Mutating a minibinder against a bacterial DNA repair methyltransferase

The target is a bacterial methylated-DNA--protein-cysteine methyltransferase, a protein that repairs DNA by moving a methyl group from a damaged base onto one of its own cysteines.

Target sequence: MTYYKMIYHSPLGPLSLVADESGLRGAWFVGQKYFENGLSGQVIEASNPFLEQTAQLLDAYFASQDVDFSSLTLADAGTDFQKRVWSYLSQIPKGKTVTYGRIARDLDIASAQAVGGAVGRNPFSIIIPCHRVLGSQGQMTGYAGGLDKKLWLLNHEAAKIDRKK

Starting binder, 65 residues in three helices: MTDFEKFRVAFKEFRAEINEAARARGYEGPDTDDDWDEMVSFVTTEEENALFKKFLERKERRLAQ

Every structure and binding effect described here is computed, and none is measured. The starting site centers on a target helix bearing L147, D148, K149, L151, W152 and N155, with loop residues L12, K33, M140 and T141 nearby. Each variant makes one mutation in the best design so far.

1. Q: T45P places proline at the start of binder helix 3, where threonine has no lasting contact with the target. Can it be regarded as beneficial for engagement of the target? A: Yes, it is predicted to be highly beneficial, and it is carried forward. P45 rests against R163, K164 and K165 in the target's C-terminal tail. Elsewhere, binder F14 meets target L151, binder D37 hydrogen-bonds to the backbone of target G142, and the backbone of binder V40 bonds to R163. Proline's rigid ring probably steadies the helix start in a shape that suits the tail.

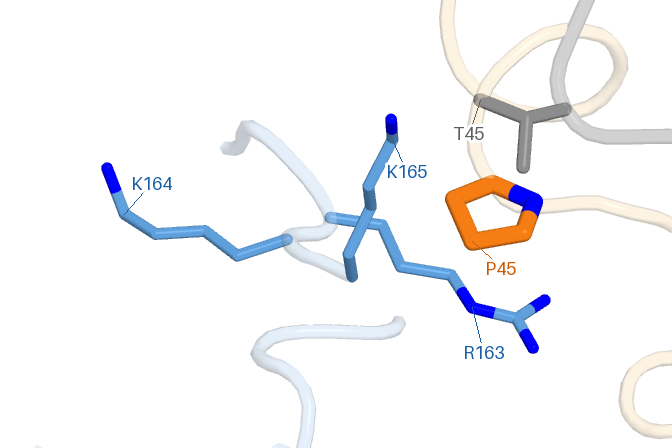
T45P is shown with the old side chain in gray, the new one in orange, and target R163, K164 and K165 in blue. Throughout, dashed lines are the polar contacts of just the one model drawn; the text goes by what most predictions agree on, which may be fewer bonds.

2. Q: T32N changes a binder loop threonine that has no steady partner on the target. Which direction does the affinity move? A: Downward, in the prediction. Asparagine finds no partner either, and packing is lost between binder R8, F14 and P45 and target D148, L151 and K164, respectively. The loop may help position the helices.

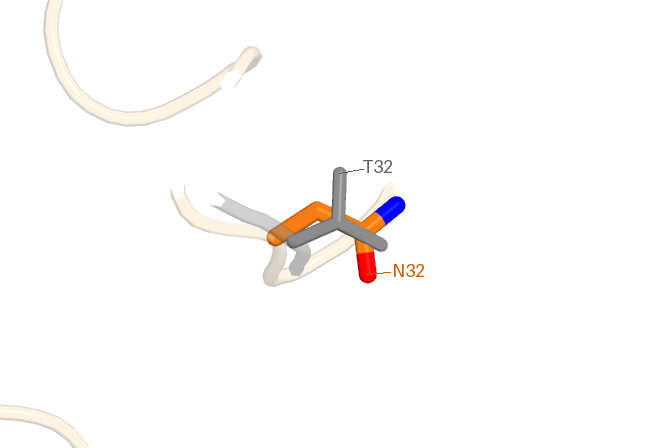
T32N is shown, with no target residue near enough to draw.

3. Q: Binder E48 lies against target R163 and forms a salt bridge with it. Is binding diminished in the E48M variant? A: Yes, predicted binding is diminished. Methionine touches target R163, K164 and K165, but the salt bridge is gone, as are the contacts that binder F14, D37 and V40 gain with T45P. Broader packing apparently cannot replace the charge pair.

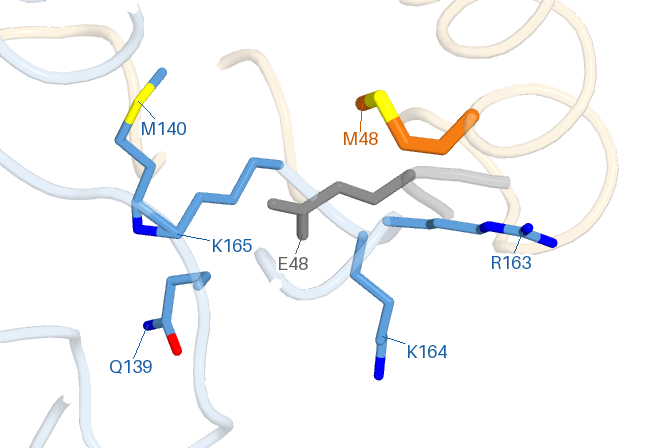
E48M is shown with target Q139, M140, R163, K164 and K165.

4. Q: F52T replaces a ring in binder helix 3 that sits against target L151 and I161. Is it an upgrade over the best design so far? A: No, it's a predicted downgrade. Threonine holds neither residue, and binder D33 slips off target L147. The short, polar side chain is probably unable to span this hydrophobic patch.

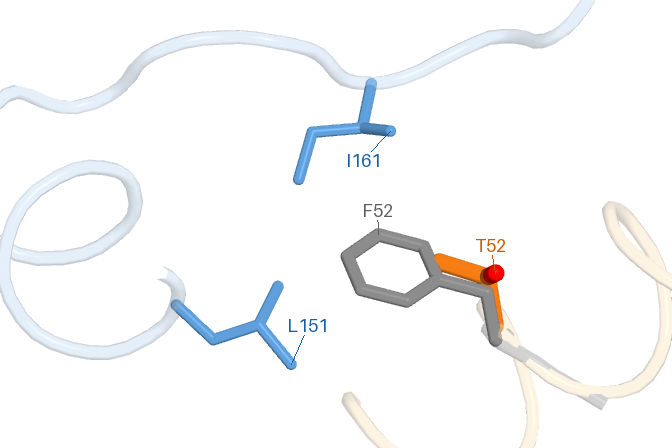
F52T is shown with target L151 and I161.

5. Q: P45Y exchanges the binder proline lying against target R163, K164 and K165 for tyrosine. Can it be regarded as beneficial? A: No, it is computed to be detrimental. Tyrosine touches K164 and K165 and both contacts and hydrogen-bonds to target Q137, but it leaves R163. Binder D37 loses its bond to target G142, and binder N49 its packing with target D162. Proline's shape seems to matter more here than the hydroxyl that tyrosine or threonine offers.

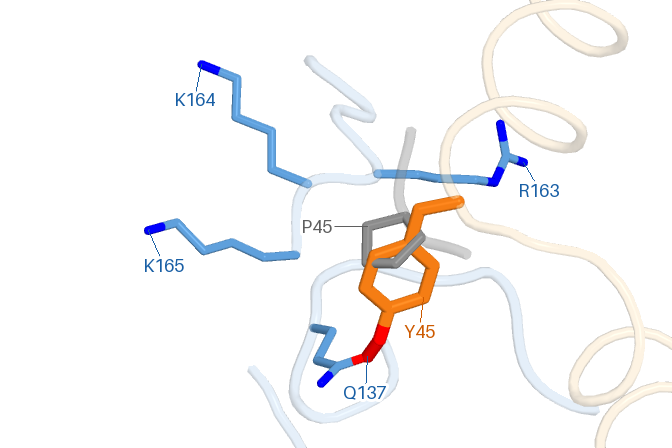
P45Y is shown with target Q137, R163, K164 and K165.

6. Q: F11, in binder helix 1, nestles among target L147, D148 and L151. Which direction does the affinity move with F11N? A: Sharply downward, by prediction. The variant cannot be placed reliably on the target, so its contacts are unknown. A small amide is probably a poor substitute for a ring covering exposed leucines.

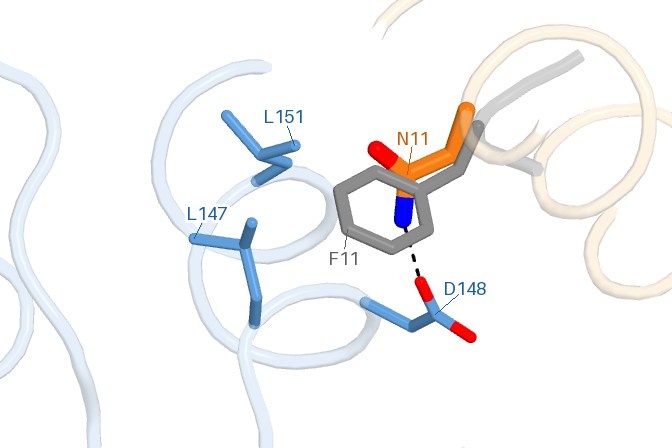
F11N is shown with target L147, D148 and L151.

7. Q: R15, also in binder helix 1, only grazes target L147. Is binding diminished in the R15V variant? A: No, predicted binding is about the same, and the mutation is not kept. Valine makes no persistent contact, and binder D33 loses its packing with L147. The arginine appears to be peripheral.

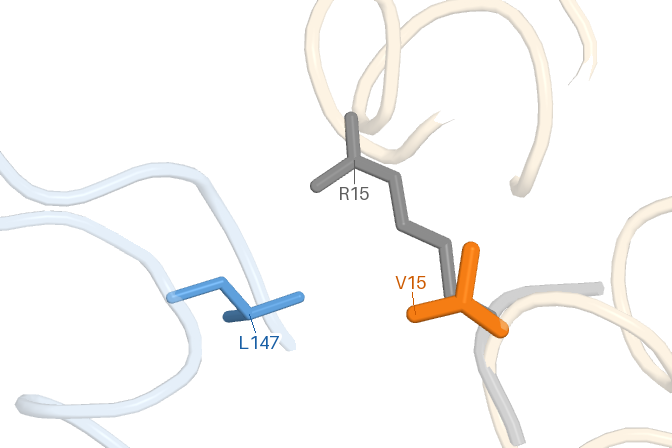
R15V is shown with target L147.

8. Q: D33V replaces an aspartate in binder helix 2 that leans on target L147. Is it an upgrade over the best design so far? A: No, it's a large predicted downgrade, with no trustworthy placement on the target. Since R15V loses the same contact at little cost, packing alone is an unlikely explanation. Aspartate may support the early part of the helix, where branched valine could fit badly.

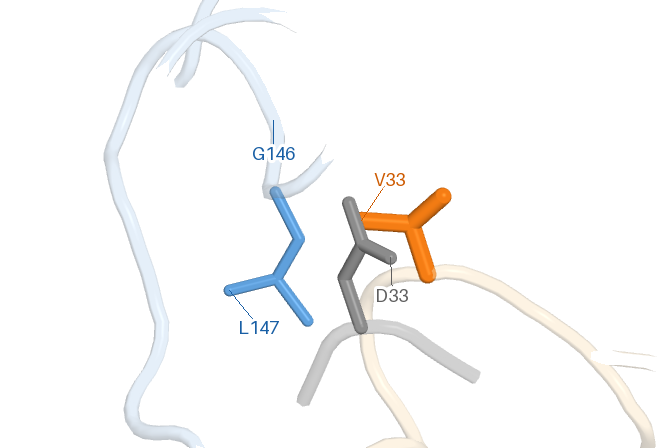
D33V is shown with target G146 and L147.

9. Q: K53A shortens a lysine in binder helix 3 that has no regular contact with the target. Can it be regarded as beneficial? A: Yes, it is predicted to be beneficial, and it joins T45P in the best design so far. Alanine also stays clear of the target, and binder N49 stops packing against target D162. The contacts do not explain the gain, although alanine's preference for helices may contribute.

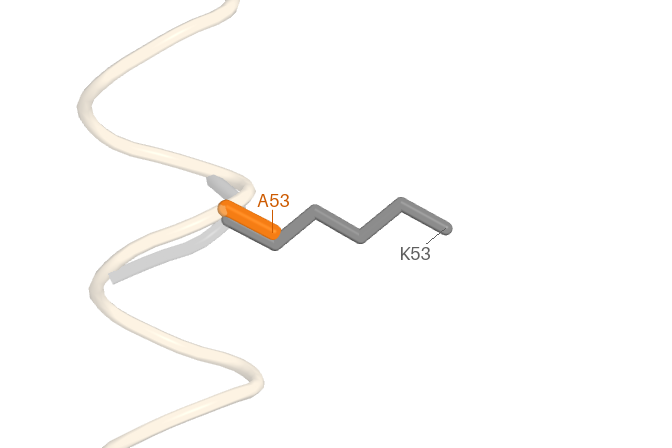
K53A is shown, with no target residue within drawing range.

10. Q: F11R puts arginine in place of the binder ring that meets target L147, D148 and L151. Which direction does the affinity move? A: Steeply downward, as computed, and no dependable arrangement of the complex emerges. Arginine could in principle pair with D148, but like asparagine it probably fails to supply the hydrophobic face that the leucines need.

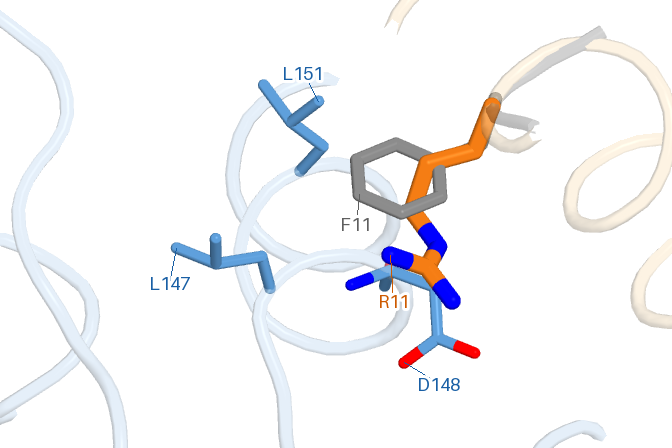
F11R is shown laid onto the earlier design's pose, with target L147, D148 and L151.

11. Q: E48L substitutes leucine for the binder glutamate that touches and salt-bridges target R163. Is binding diminished in this variant? A: Yes, modelled binding is greatly diminished. Leucine has no stable contact. Binder D34 loses its salt bridge to target K33, and binder D37 and V40 lose their bonds to target G142 and R163. Together with E48M, this suggests that the position needs its negative charge.

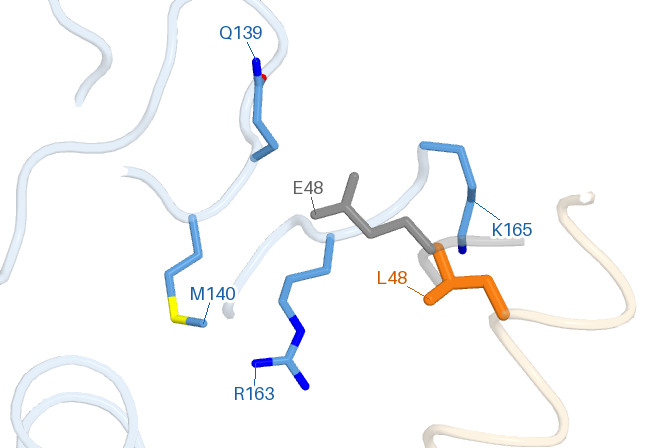
E48L is shown with target Q139, M140, R163 and K165.

12. Q: K59, late in binder helix 3, touches target N155 and hydrogen-bonds to it. Is K59L an upgrade over the best design so far? A: No, it's a major downgrade in predicted binding. Leucine does not engage the target, and binder N49 loses its packing with target R163, though binder D33 gains a bond to the backbone of target L147. The likely cost is the loss of a long hydrogen-bond donor that reaches N155.

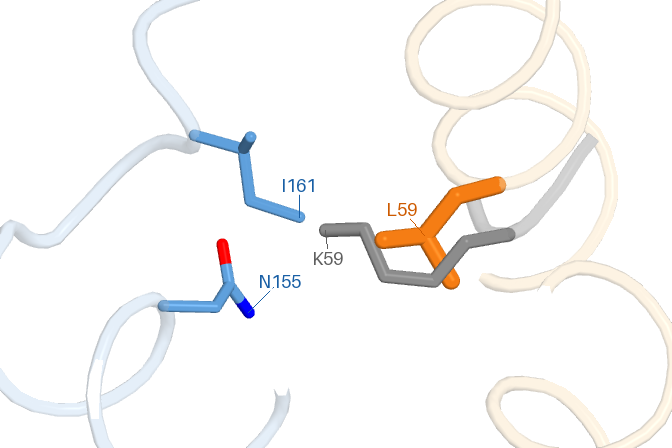
K59L is shown with target N155 and I161.

13. Q: W36, in binder helix 2, hydrogen-bonds to the backbone of target M140 and presses against T141 and L147. Can W36E be regarded as beneficial? A: No, it is predicted to be severely detrimental. Glutamate keeps none of these contacts, binder D34 parts from target K33, and binder D37 from target T141 and G142. New packing of binder D35 with target L147 and binder F52 with target R163 does not compensate. Tryptophan probably fits because it combines a broad nonpolar ring with an NH donor, and glutamate's side chain has neither.

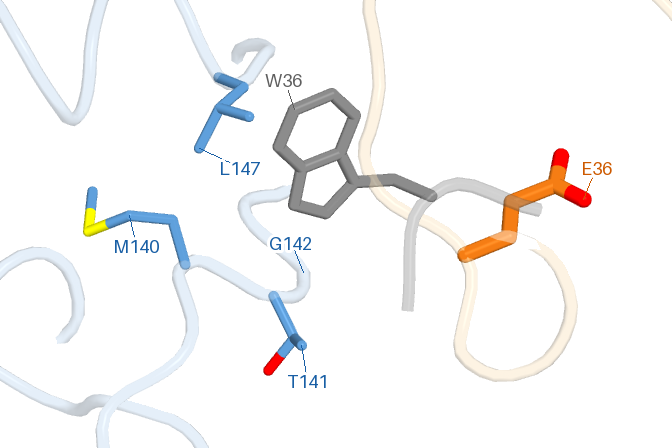
W36E is shown with target M140, T141, G142 and L147.

14. Q: F11N is now made in the design carrying A53, replacing the binder ring beside target L147, D148 and L151. Which direction does the affinity move? A: Far downward again in the prediction, with no reliable placement. The benefit of K53A evidently cannot offset losing the ring.

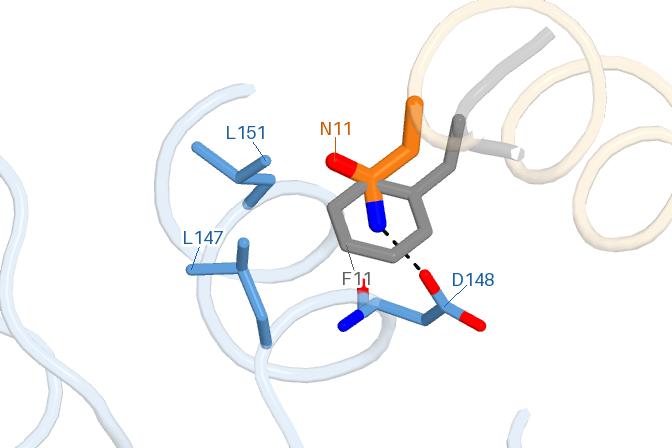
F11N is shown beside target L147, D148 and L151.

15. Q: N49, in binder helix 3, hydrogen-bonds to target D162 and to the backbone of R163, and also lies against R163. Is binding diminished in the N49E variant? A: Yes, computed binding is much diminished. Glutamate holds no steady contact, the backbones of binder V40 and V43 release R163, and binder D37 releases target G142. An amide can donate hydrogen bonds, whereas a carboxylate cannot and may also repel D162.

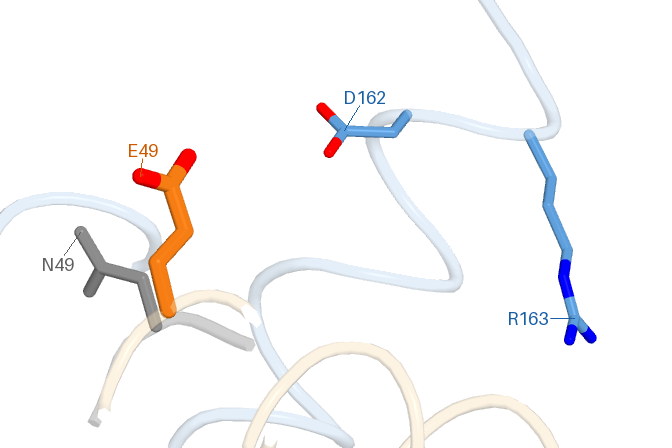
N49E is shown with target D162 and R163.

16. Q: T44Y enlarges a binder loop residue that just brushes target R163. Is it an upgrade over the best design so far? A: No, it's a steep predicted downgrade. Tyrosine finds no lasting partner, and the contacts of helix 2 rearrange. Binder D37 trades its bond to target G142 for one to the M140 backbone and contact with Q139, while binder D33 bonds to the backbone of target L147. Binder W36 loses its bond to M140, and binder D34 its salt bridge to target K33. Threonine may be needed to shape the turn into helix 3.

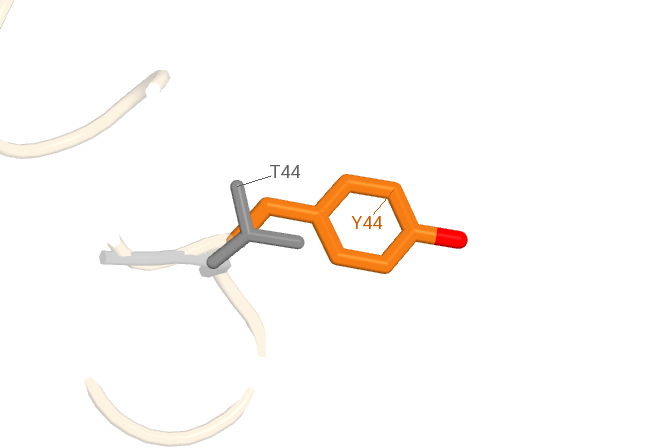
T44Y is shown with the old binder laid onto the new pose and no target residue near enough to draw.

17. Q: V40, in binder helix 2, hydrogen-bonds through its backbone to target R163. Can V40D be regarded as beneficial? A: No, it is predicted to be very detrimental, and the binder's position becomes uncertain. Aspartate has the same backbone atoms, so that bond alone does not explain the result. A charge here may disrupt nonpolar packing within the binder.

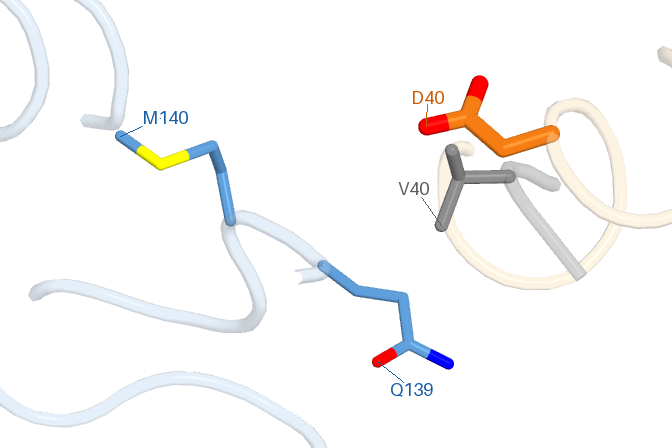
V40D is shown with target Q139 and M140.

18. Q: L56, in binder helix 3, makes only glancing contact with target N155. Which direction does the affinity move with L56Y? A: Upward, by prediction, and the mutation is kept. Tyrosine lies against target K160 and hydrogen-bonds to the backbone of I161. Binder N49 regains its packing with target D162, and binder F52 reaches target M140. The longer, hydroxyl-tipped side chain probably secures a part of the tail beyond leucine's reach.

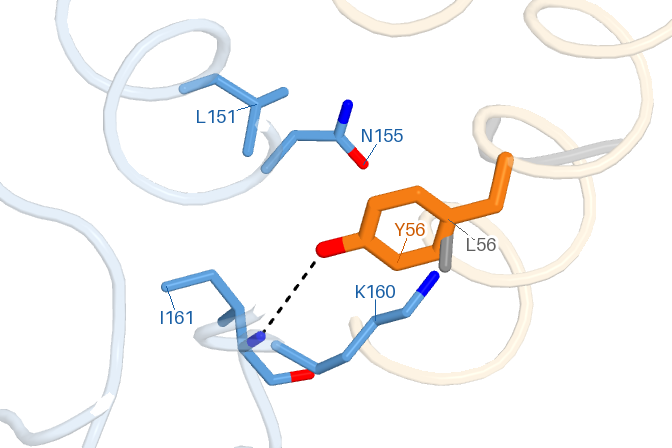
L56Y is shown with target L151, N155, K160 and I161.

The best design overall carries T45P, K53A and L56Y. It is predicted to bind far better than the start, and its interface is modelled with confidence.

Final sequence: MTDFEKFRVAFKEFRAEINEAARARGYEGPDTDDDWDEMVSFVTPEEENALFAKFYERKERRLAQ

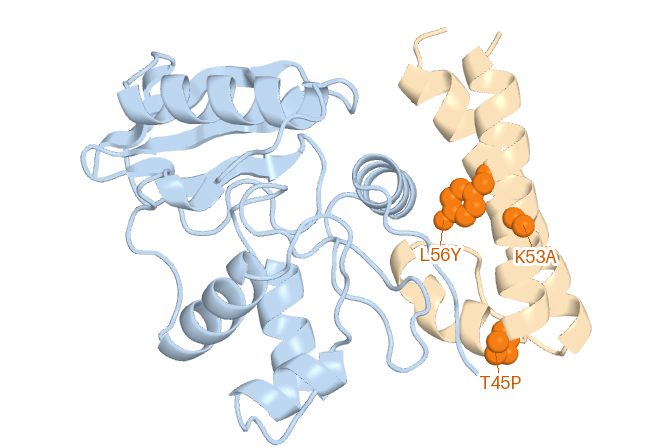
The whole final complex is shown with the target in pale blue, the binder in pale orange, and side chains that differ from the start as orange spheres.

What does this target want from a binder? Around target M140, L147, L151 and I161, the predictions favor large aromatic side chains: binder F11, F52 and W36, the last also donating a hydrogen bond. Binder F4, F7 and F55 extend this cover, and binder R8 and D34 form salt bridges to target D148 and K33, although no variant tests those positions. At target N155, the predictions favor a long donor such as binder K59.

Along the target's tail, from K160 to K165, they favor proline at binder position 45, a negative charge at 48 to pair with R163, an amide at 49 to bond with D162 and the backbone, and tyrosine at 56 to reach the I161 backbone. Away from the contacts, they prefer alanine to lysine at 53.

The predictions argue against making the aromatic anchors small or charged, replacing binder E48 or K59 with hydrophobic residues, and putting acids at 40 or 49. They also favor keeping binder T32, D33 and T44 over the replacements tried, since a residue with little direct contact may still hold its neighbors in place against the target.